Changes to a helical minibinder against a Caballeronia DUF305 protein

The target is a DUF305 domain-containing protein from Caballeronia, possibly just one domain of it, and the starting design is a three-helix minibinder of 93 residues. All structures and binding effects described here are computed, not measured.

Target sequence: MSKKLSSKMCAAIAAGVVSASLTNAAFAQQPASSPMPGMKMGKESPSGKNPSSQAFMQGRSDMMQHMDVPLTGDADKDFIAGMIPHHQGAIEMAKIELKYGKDPQARKMAENIVAEQKKEIVEMKKWQEKRGVK

Starting design: SELEEIIEELIELLEQLMEMMENGSDDSEELDDLIDQALDASDQAQDFIFDAAEDAEDAADSNGSYSDAGYYYARYALYLRIQIFDLLEEILS

In silico complex, binder last:
């Protein structure tokens, strides 16, 4: 069966796909940049002010906040409710690697994490739909 | 090729999901079937992306200076998978 990829695919590419590609490219692409200046003395590390370290710290904080969900006493429901935000946090960290990271192997790992954990979130939300509604 | 067939399937799934959202379909059986198809197509693409990357390393410059069709299709399939699951997450939310 031959699919027509002309106008529908072009429209999707122009409106959504191109924008997402540019965002991913900007997010994943970091020019050869100098280290961030501005170091603090004390318990904070020298990397505490550079953009990637700030993004990782914010991402960890956001994940812990969203994982703090009410417990129902049903282990299955509580596991899924906690694992969805856990996966979202892992995806956030992977996106930070794609924005700032330079190592090809680490970047490949991050790309796989984004795709696979988004898939698992859909599986978990499908599970909730079938059981949490009923 | 096998990857081209997977990409065509991913595109068709994305189009069907976009139509479902636009038309406001509430057919939960249709949605469930589309989710199952997306999960399966994603697994097939992941397996092929891994194989295609390994073949490119063997036959070509693995540092990404090649505009090899296999590498391009693998990146495109990854992008389509992400778009599909983002849309499904929105529908399920």
């Amino acid at each position: 069966m031959s699919k027509k990829l002309s106008s529908k695919m072009c429209a999707a590419i122009a409106a959504g796909v191109v924008s997402a590609s540019l965002t991913n490219a900007a997010f994943a692409q970091q020019p050869a940049s100098s280290p961030m200046p501005g170091m603090k003395m004390g318990k904070e590390s020298p990397s505490g002010k550079n953009p990637s370290s700030q993004a990782f710290m914010q991402g960890r904080s956001d994940m812990m906040q969203h994982m703090d969900v009410p417990l129902t006493g049903d282990a299955d429901k509580d596991f899924i409710a906690g694992m969805i935000p856990h996966h979202q946090g892992a995806i956030e960290m992977a996106k930070i690697e794609l924005k700032y990271g330079k190592d090809p192997q680490a970047r490949k790992m991050a790309e796989n994490i984004v795709a696979e954990q988004k898939k698992e979130i859909v599986e978990m939300k499908k599970w909730q739909e079938k059981r949490g509604v009923k | 090729s096998e990857l081209e067939e997977i990409i065509e399937e991913l595109i068709e799934l994305l189009e069907q999901l976009m139509e479902m959202m636009e038309n406001g379909s509430d057919d939960s059986e249709e949605l469930d079937d589309l989710i199952d198809q997306a999960l399966d197509a994603s697994d097939q693409a992941q397996d092929f992306i891994f194989d295609a990357a390994e073949d490119a390393e063997d036959a070509a410059d693995s540092n990404g200076s090649y505009s090899d069709a296999g590498y391009y299709y693998a990146r495109y399939a990854l992008y389509l998978r992400i778009q599909i699951f983002d849309l499904l997450e929105e529908i399920l939310s």

The binder lays its second and third helices against a lysine-rich helical stretch of the target. From helix 2, Asp32, Asp36 and Asp43 form salt bridges with target Lys130, Lys126 and Lys119. From helix 3, Asp86 and Glu89 pair with target Lys118 and Lys125, while Arg75 and Arg81 pair with target Glu111 and Glu116. Among these charges, binder Ile82, Phe85 and Leu88 cover a nonpolar patch made of target Val114, Ala115 and Val122. Each variant is built on and compared with the best design so far, called the reference.

R75E/Y76E/R81Q alters helix 3, replacing the arginines paired with target Glu111 and Glu116 and a tyrosine resting on target Met9. The predicted effect is strongly negative, and no reliable pose emerges. Losing two salt bridges while adding acids near an acidic part of the target is a plausible cause, though the three changes cannot be separated.

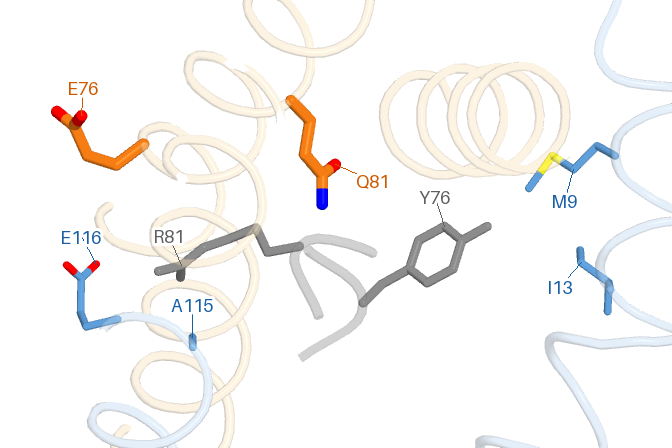
R81Q and Y76E, laid onto the reference pose near target Met9, Ile13, Ala115 and Glu116, with old side chains gray, new ones orange and target residues blue. Only one of the repeated predictions is pictured each time, with dashes for its possible hydrogen bonds; the discussion ignores those that don't recur across predictions.

In E9F/R75E/L88F, binder Glu9 has no lasting target contact, Arg75 pairs with target Glu111, and Leu88 lies against target Val122. This variant scores below the reference. In a shifted pose, Phe88 still meets Val122, and Glu75 sits near the like charge of Glu111. Repulsion there or the extra bulk at position 88 may contribute.

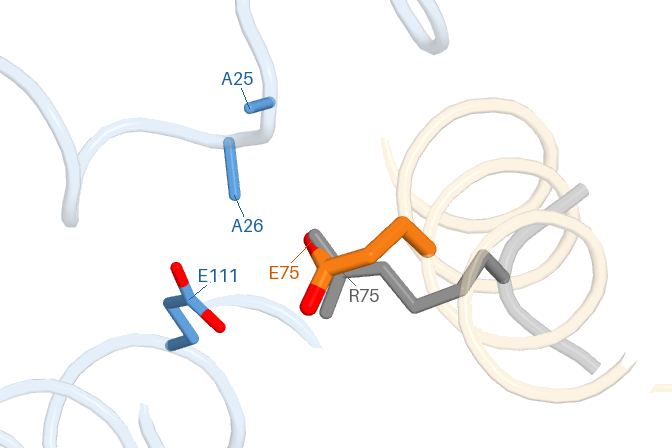
R75E with target Ala25, Ala26 and Glu111.

D36E/D86Y/L92M changes the binder's salt-bridge partners for target Lys126 and Lys118, along with a leucine touching target Lys125. It is predicted to bind much worse, with no dependable placement on the target. D36E keeps its charge and L92M stays nonpolar, so suspicion falls mainly on D86Y, which leaves Lys118 without its acid.

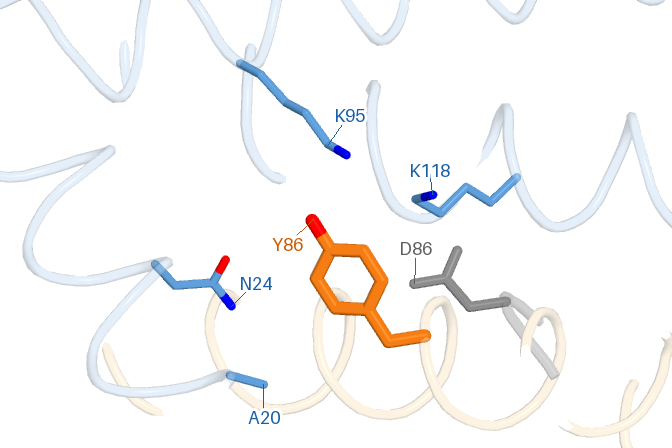
D86Y on the reference pose, with target Ala20, Asn24, Lys95 and Lys118.

F85M/D86W replaces neighbors in helix 3: Phe85 lies across target Lys118, Lys119 and Val122, and Asp86 pairs with Lys118. By the score it is far inferior, and its pose is uncertain. Methionine lacks the flat ring that covers the lysine stems, and tryptophan cannot form a salt bridge, so either change could be responsible.

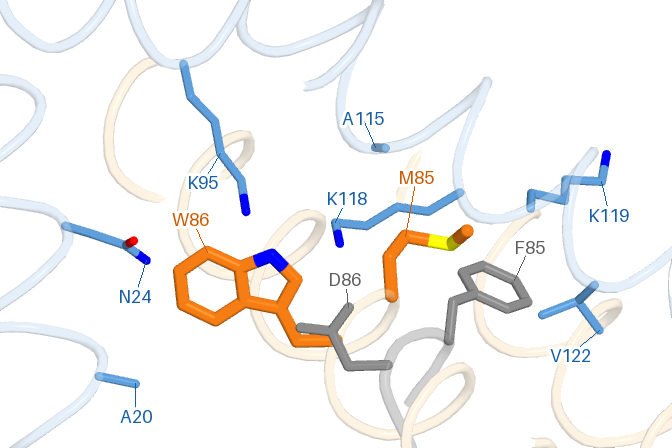
F85M and D86W on the reference pose, with target residues including Lys118, Lys119 and Val122.

E15T/Q46N/Y79N involves the binder's periphery. Glu15 grazes target Lys8, Gln46 grazes target Asn112 and Glu116, and Tyr79 holds no steady contact. The predicted effect is roughly neutral. The pose moves, Asn46 only brushes Glu116, the other two new residues make no lasting contact, and binder Leu78 gains target Ala115. These side chains probably contribute little, and the starting design remains the reference.

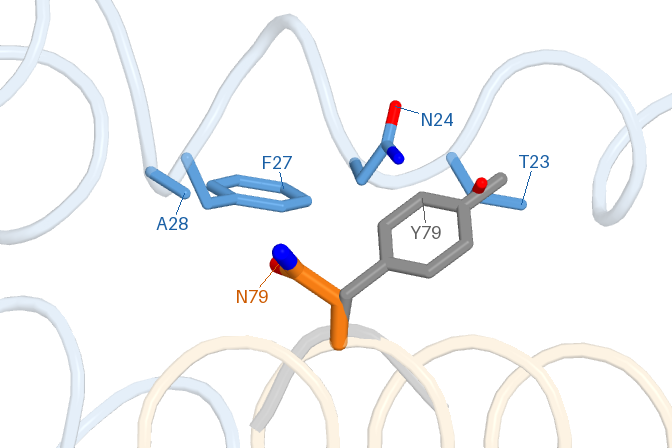
Y79N with target Thr23, Asn24, Phe27 and Ala28, the old binder laid onto the new pose.

Y76E/Y79A/E89I removes two binder tyrosines, of which only Tyr76 has a steady partner, target Met9. It also replaces Glu89, which touches target Ile121 and pairs with Lys125. The variant scores above the reference and takes its place, with all three changes carried forward. In the adjusted pose, Ile89 nestles against target Lys118, Ile121 and Val122, binder Leu92 reaches target Glu129, and Glu76 and Ala79 stay clear. Nonpolar packing may compensate for the lost salt bridge, although the gain could also come from removing the tyrosines.

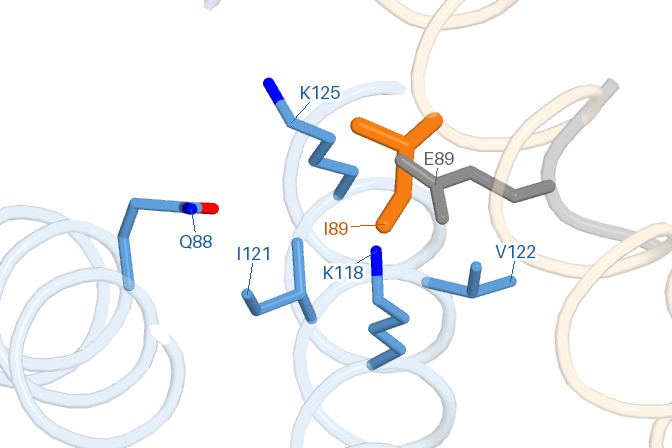
E89I with target Gln88, Lys118, Ile121, Val122 and Lys125.

I7L/L39Y/Y73K includes one contacting binder residue, Leu39, which rests on target Lys119 and Glu123. It scores far below the reference and yields no trustworthy pose. Tyrosine may be too large for the space at position 39, though the other two changes could disturb the binder itself.

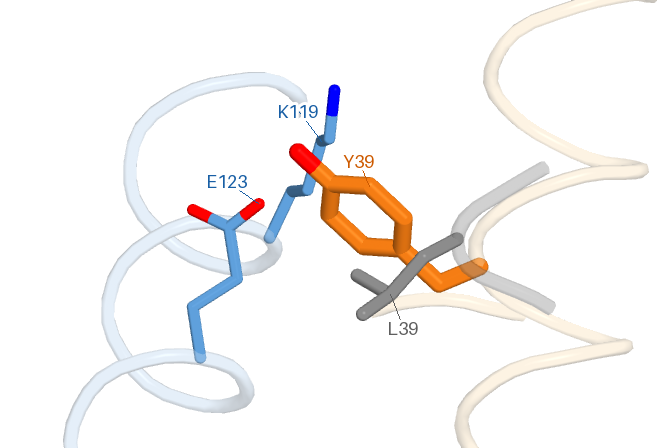
L39Y on the reference pose, with target Lys119 and Glu123.

Y73A/R75E/S93N changes the noncontacting Tyr73, the arginine paired with target Glu111, and the binder's terminal serine, which brushes target Lys125. Predicted binding is about the same, so the reference stays. With the pose shifted, Asn93 hydrogen-bonds to Lys125 and Glu75 again lies near Glu111. Either the Arg75 salt bridge matters little or the other changes offset its loss.

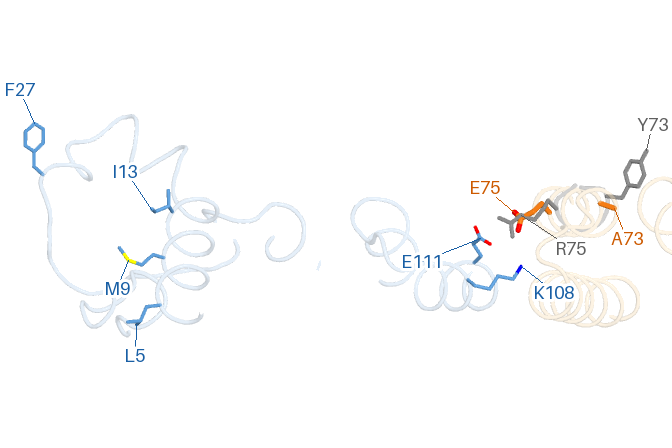
R75E and Y73A with target residues including Met9, Phe27, Lys108 and Glu111.

In E4D/A53V, binder Glu4 has no regular partner and Ala53 just reaches target Lys108. The variant scores level with the reference and is not kept. The pose shifts, but Asp4 stays out of contact and Val53 still only grazes Lys108, as expected of modest changes outside the main interface.

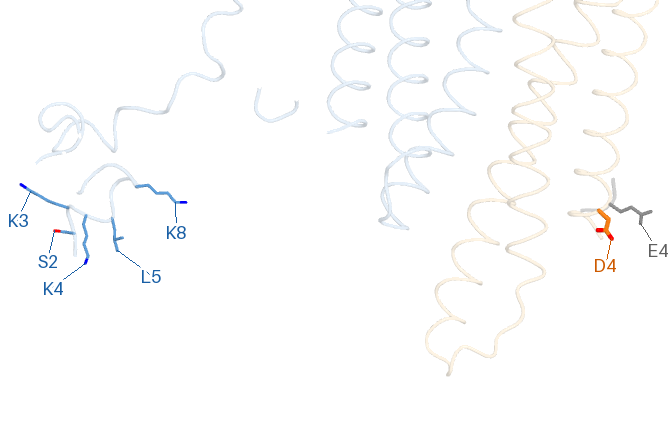
E4D with target Ser2, Lys3, Lys4, Leu5 and Lys8.

L80F/D86A enlarges a binder leucine with no steady target contact and trims the aspartate paired with target Lys118. The predicted effect is sharply negative, leaving no credible pose. Small and large replacements for Asp86 have now shared this outcome, which points to the missing charge more than to crowding. Each came with other changes, however, and Phe80 might strain the helical bundle.

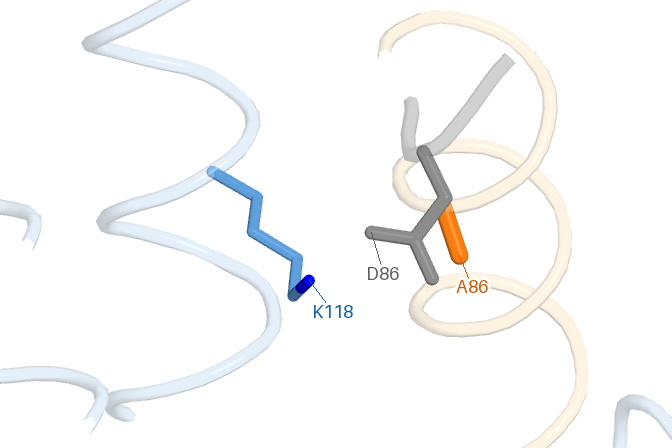
D86A on the reference pose, with target Lys118.

L39V/R75E shortens the binder leucine on target Lys119 and Glu123 and reverses the charge facing target Glu111. It is predicted to bind better and becomes the reference. Val39 keeps both contacts, Glu75 has no steady partner here, and the pose shifts so that binder Ile35 and Leu92 both reach target Val122. The smaller valine may let the helices settle closer, consistent with the result for tyrosine. R75E has accompanied losses, a tie and a gain, so its own contribution is unclear.

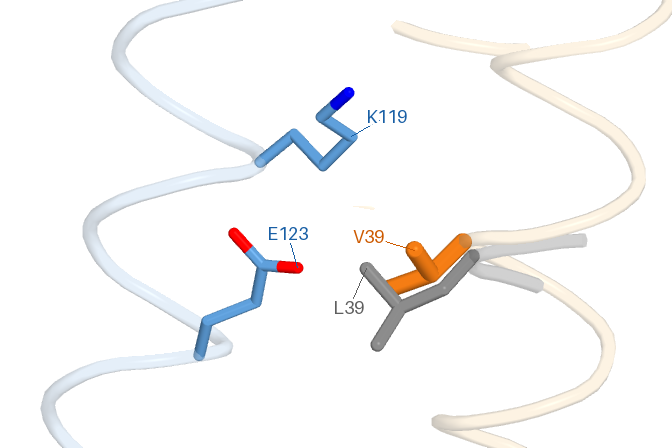
L39V with target Lys119 and Glu123, the old binder laid onto the new pose.

S62P/Y73D/I89D changes two noncontacting binder residues, one in a loop, plus the isoleucine against target Lys118, Ile121 and Val122. This variant is superior by the score, and all three changes enter the reference. In the new pose, Asp89 forms a salt bridge with target Lys125, and binder Ser93 hydrogen-bonds to the same lysine. Position 89 apparently can use either the nonpolar patch or the neighboring charge. Pro62 and Asp73 make no lasting contact but may help indirectly, for instance by stiffening the loop.

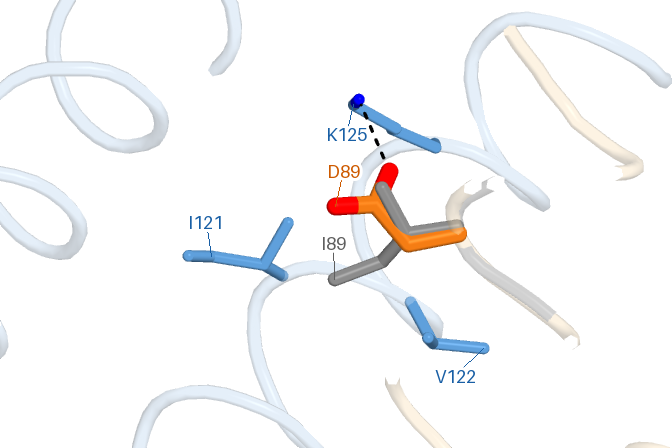
I89D with target Ile121, Val122 and Lys125, the old binder laid onto the new pose.

Q83F/S93W puts aromatic rings in place of binder Gln83, which has no steady partner, and Ser93, which hydrogen-bonds to target Lys125. Predicted binding is much worse. Phe83 skims target Ile13, and Trp93 lies on target Lys134 instead of Lys125. As the pose moves, binder Asp32 gains a backbone hydrogen bond with target Lys126, but Leu92 loses Lys125. The bulky terminal ring may pry this end of the helix away from that lysine.

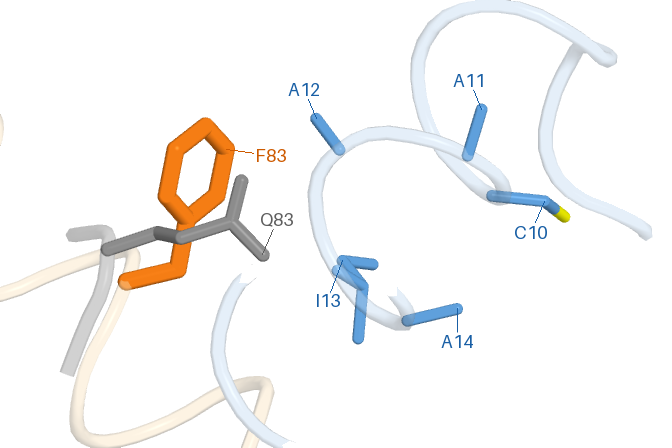
Q83F with target Cys10, Ala11, Ala12, Ile13 and Ala14.

D32Q/F85W neutralizes the binder aspartate now paired with target Lys126 and Lys130 and enlarges the ring over target Lys118, Lys119 and Val122. The variant is markedly inferior by the score. Both new residues still touch those partners, but Gln32 forms no salt bridges, and binder Val39 loses Lys119 in the shifted pose. Lost charge pairing and a ring that wedges the surfaces apart are both plausible causes.

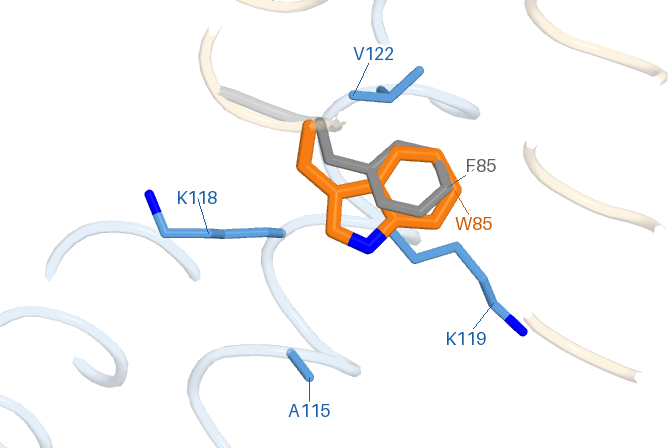
F85W with target Ala115, Lys118, Lys119 and Val122, the old binder laid onto the new pose.

S28K/D55E/G70R changes three binder residues, none in steady contact with the target. It scores far below the reference. The new residues make no lasting contacts either, yet the pose moves and binder Ser93 loses its hydrogen bond to target Lys125. The contacts do not explain so large a drop, though added positive charge may suit this lysine-rich site poorly.

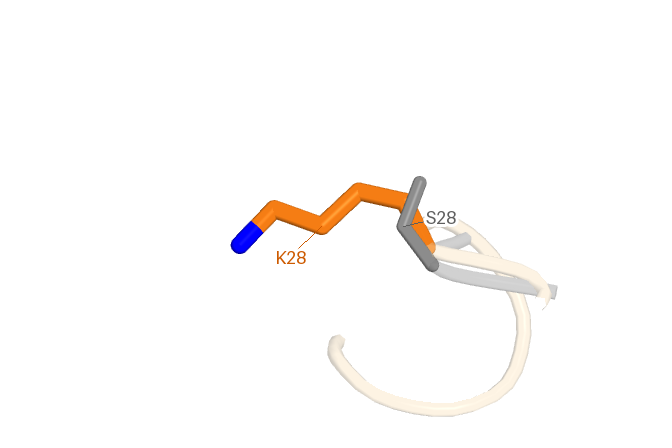
S28K, the old binder laid onto the new pose, with no target residue close enough to draw.

Y71L/L80H/R81I replaces two noncontacting residues of helix 3 and the arginine paired with target Glu116. The predicted effect is heavily negative, and the binder finds no convincing position. Isoleucine cannot pair with Glu116, and histidine at position 80 could also weaken the binder's own packing.

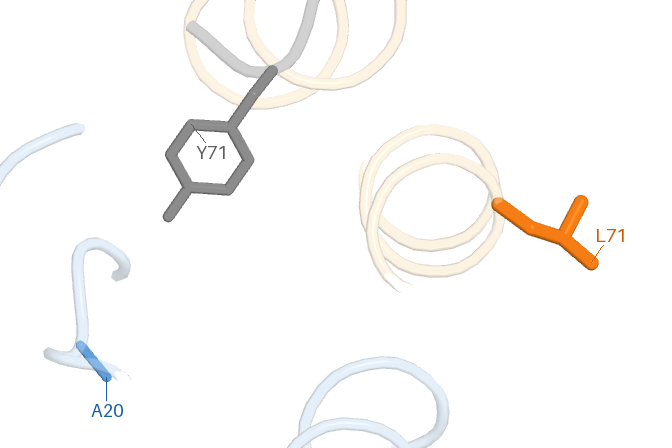
Y71L on the reference pose, with target Ala20.

Of the binder residues changed in M18Q/A74T/L78T, only Leu78 steadily touches the target, at Glu111. This variant is predicted to bind far worse, and its placement is unresolved. All three changes make nonpolar side chains polar, and threonine favors helices less than alanine or leucine does, so the bundle may suffer as well as the interface.

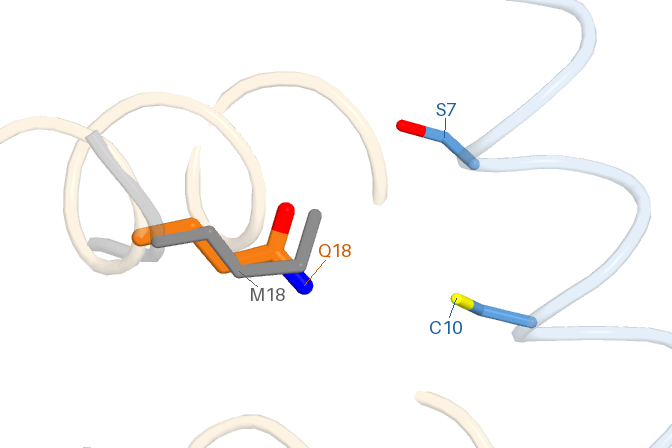
M18Q on the reference pose, with target Ser7 and Cys10.

Y72L/R81Q changes a binder tyrosine without a steady partner and the arginine that bridges to target Glu116. The score falls far below the reference, with no reliable pose. Every variant lacking Arg81 behaves this way, suggesting that its charge anchors the binder, although it is never changed alone.

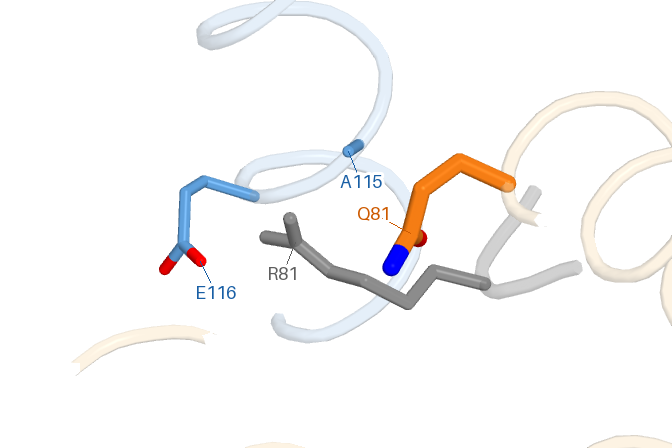
R81Q on the reference pose, with target Ala115 and Glu116.

The best design overall is the S62P/Y73D/I89D variant, which differs from the start by L39V/S62P/Y73D/R75E/Y76E/Y79A/E89D. It is predicted to bind far better than the starting design, and its interface is modelled with confidence.

Final design: SELEEIIEELIELLEQLMEMMENGSDDSEELDDLIDQAVDASDQAQDFIFDAAEDAEDAADPNGSYSDAGYYDAEEALALRIQIFDLLDEILS

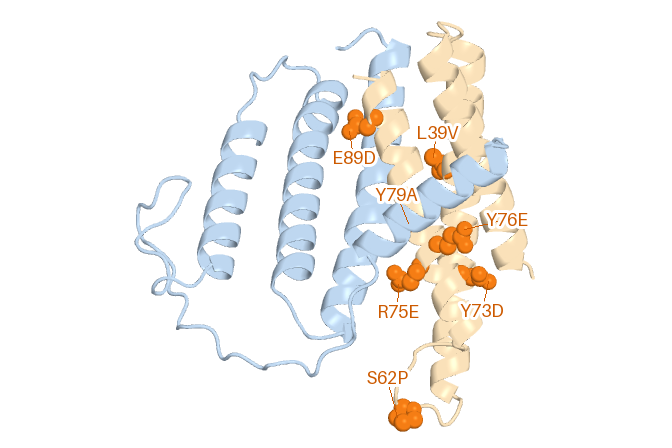
The whole final complex, with the target pale blue, the binder pale orange and side chains that differ from the start as orange spheres.

The predictions favor a binder with a snug nonpolar center ringed by matching charges. The center uses binder Ile82 on target Val114 and Ala115, Phe85 across target Lys118, Lys119 and Val122, and Ile35, Leu88 and Leu92 around Val122. Leu78 rests on target Glu111, and a compact side chain such as valine suits position 39.

Around that center, the predictions favor binder acids facing the target's lysines: Asp86 for Lys118, Asp43 for Lys119, Asp89 for Lys125, Asp36 for Lys126, and Asp32 for Lys126 and Lys130. Position 89 also accepts isoleucine, and a small polar residue at 93 can hydrogen-bond to Lys125. The positive charge to keep is binder Arg81, opposite target Glu116, whereas Arg75 appears dispensable even though the final Glu75 lies near target Glu111. Since every variant combines changes, these preferences are inferences, but they argue against removing the charge at 32, 81 or 86, adding aromatic bulk at 39, 85, 88 or 93, making the binder's nonpolar helix positions polar, or adding basic residues away from an acidic partner.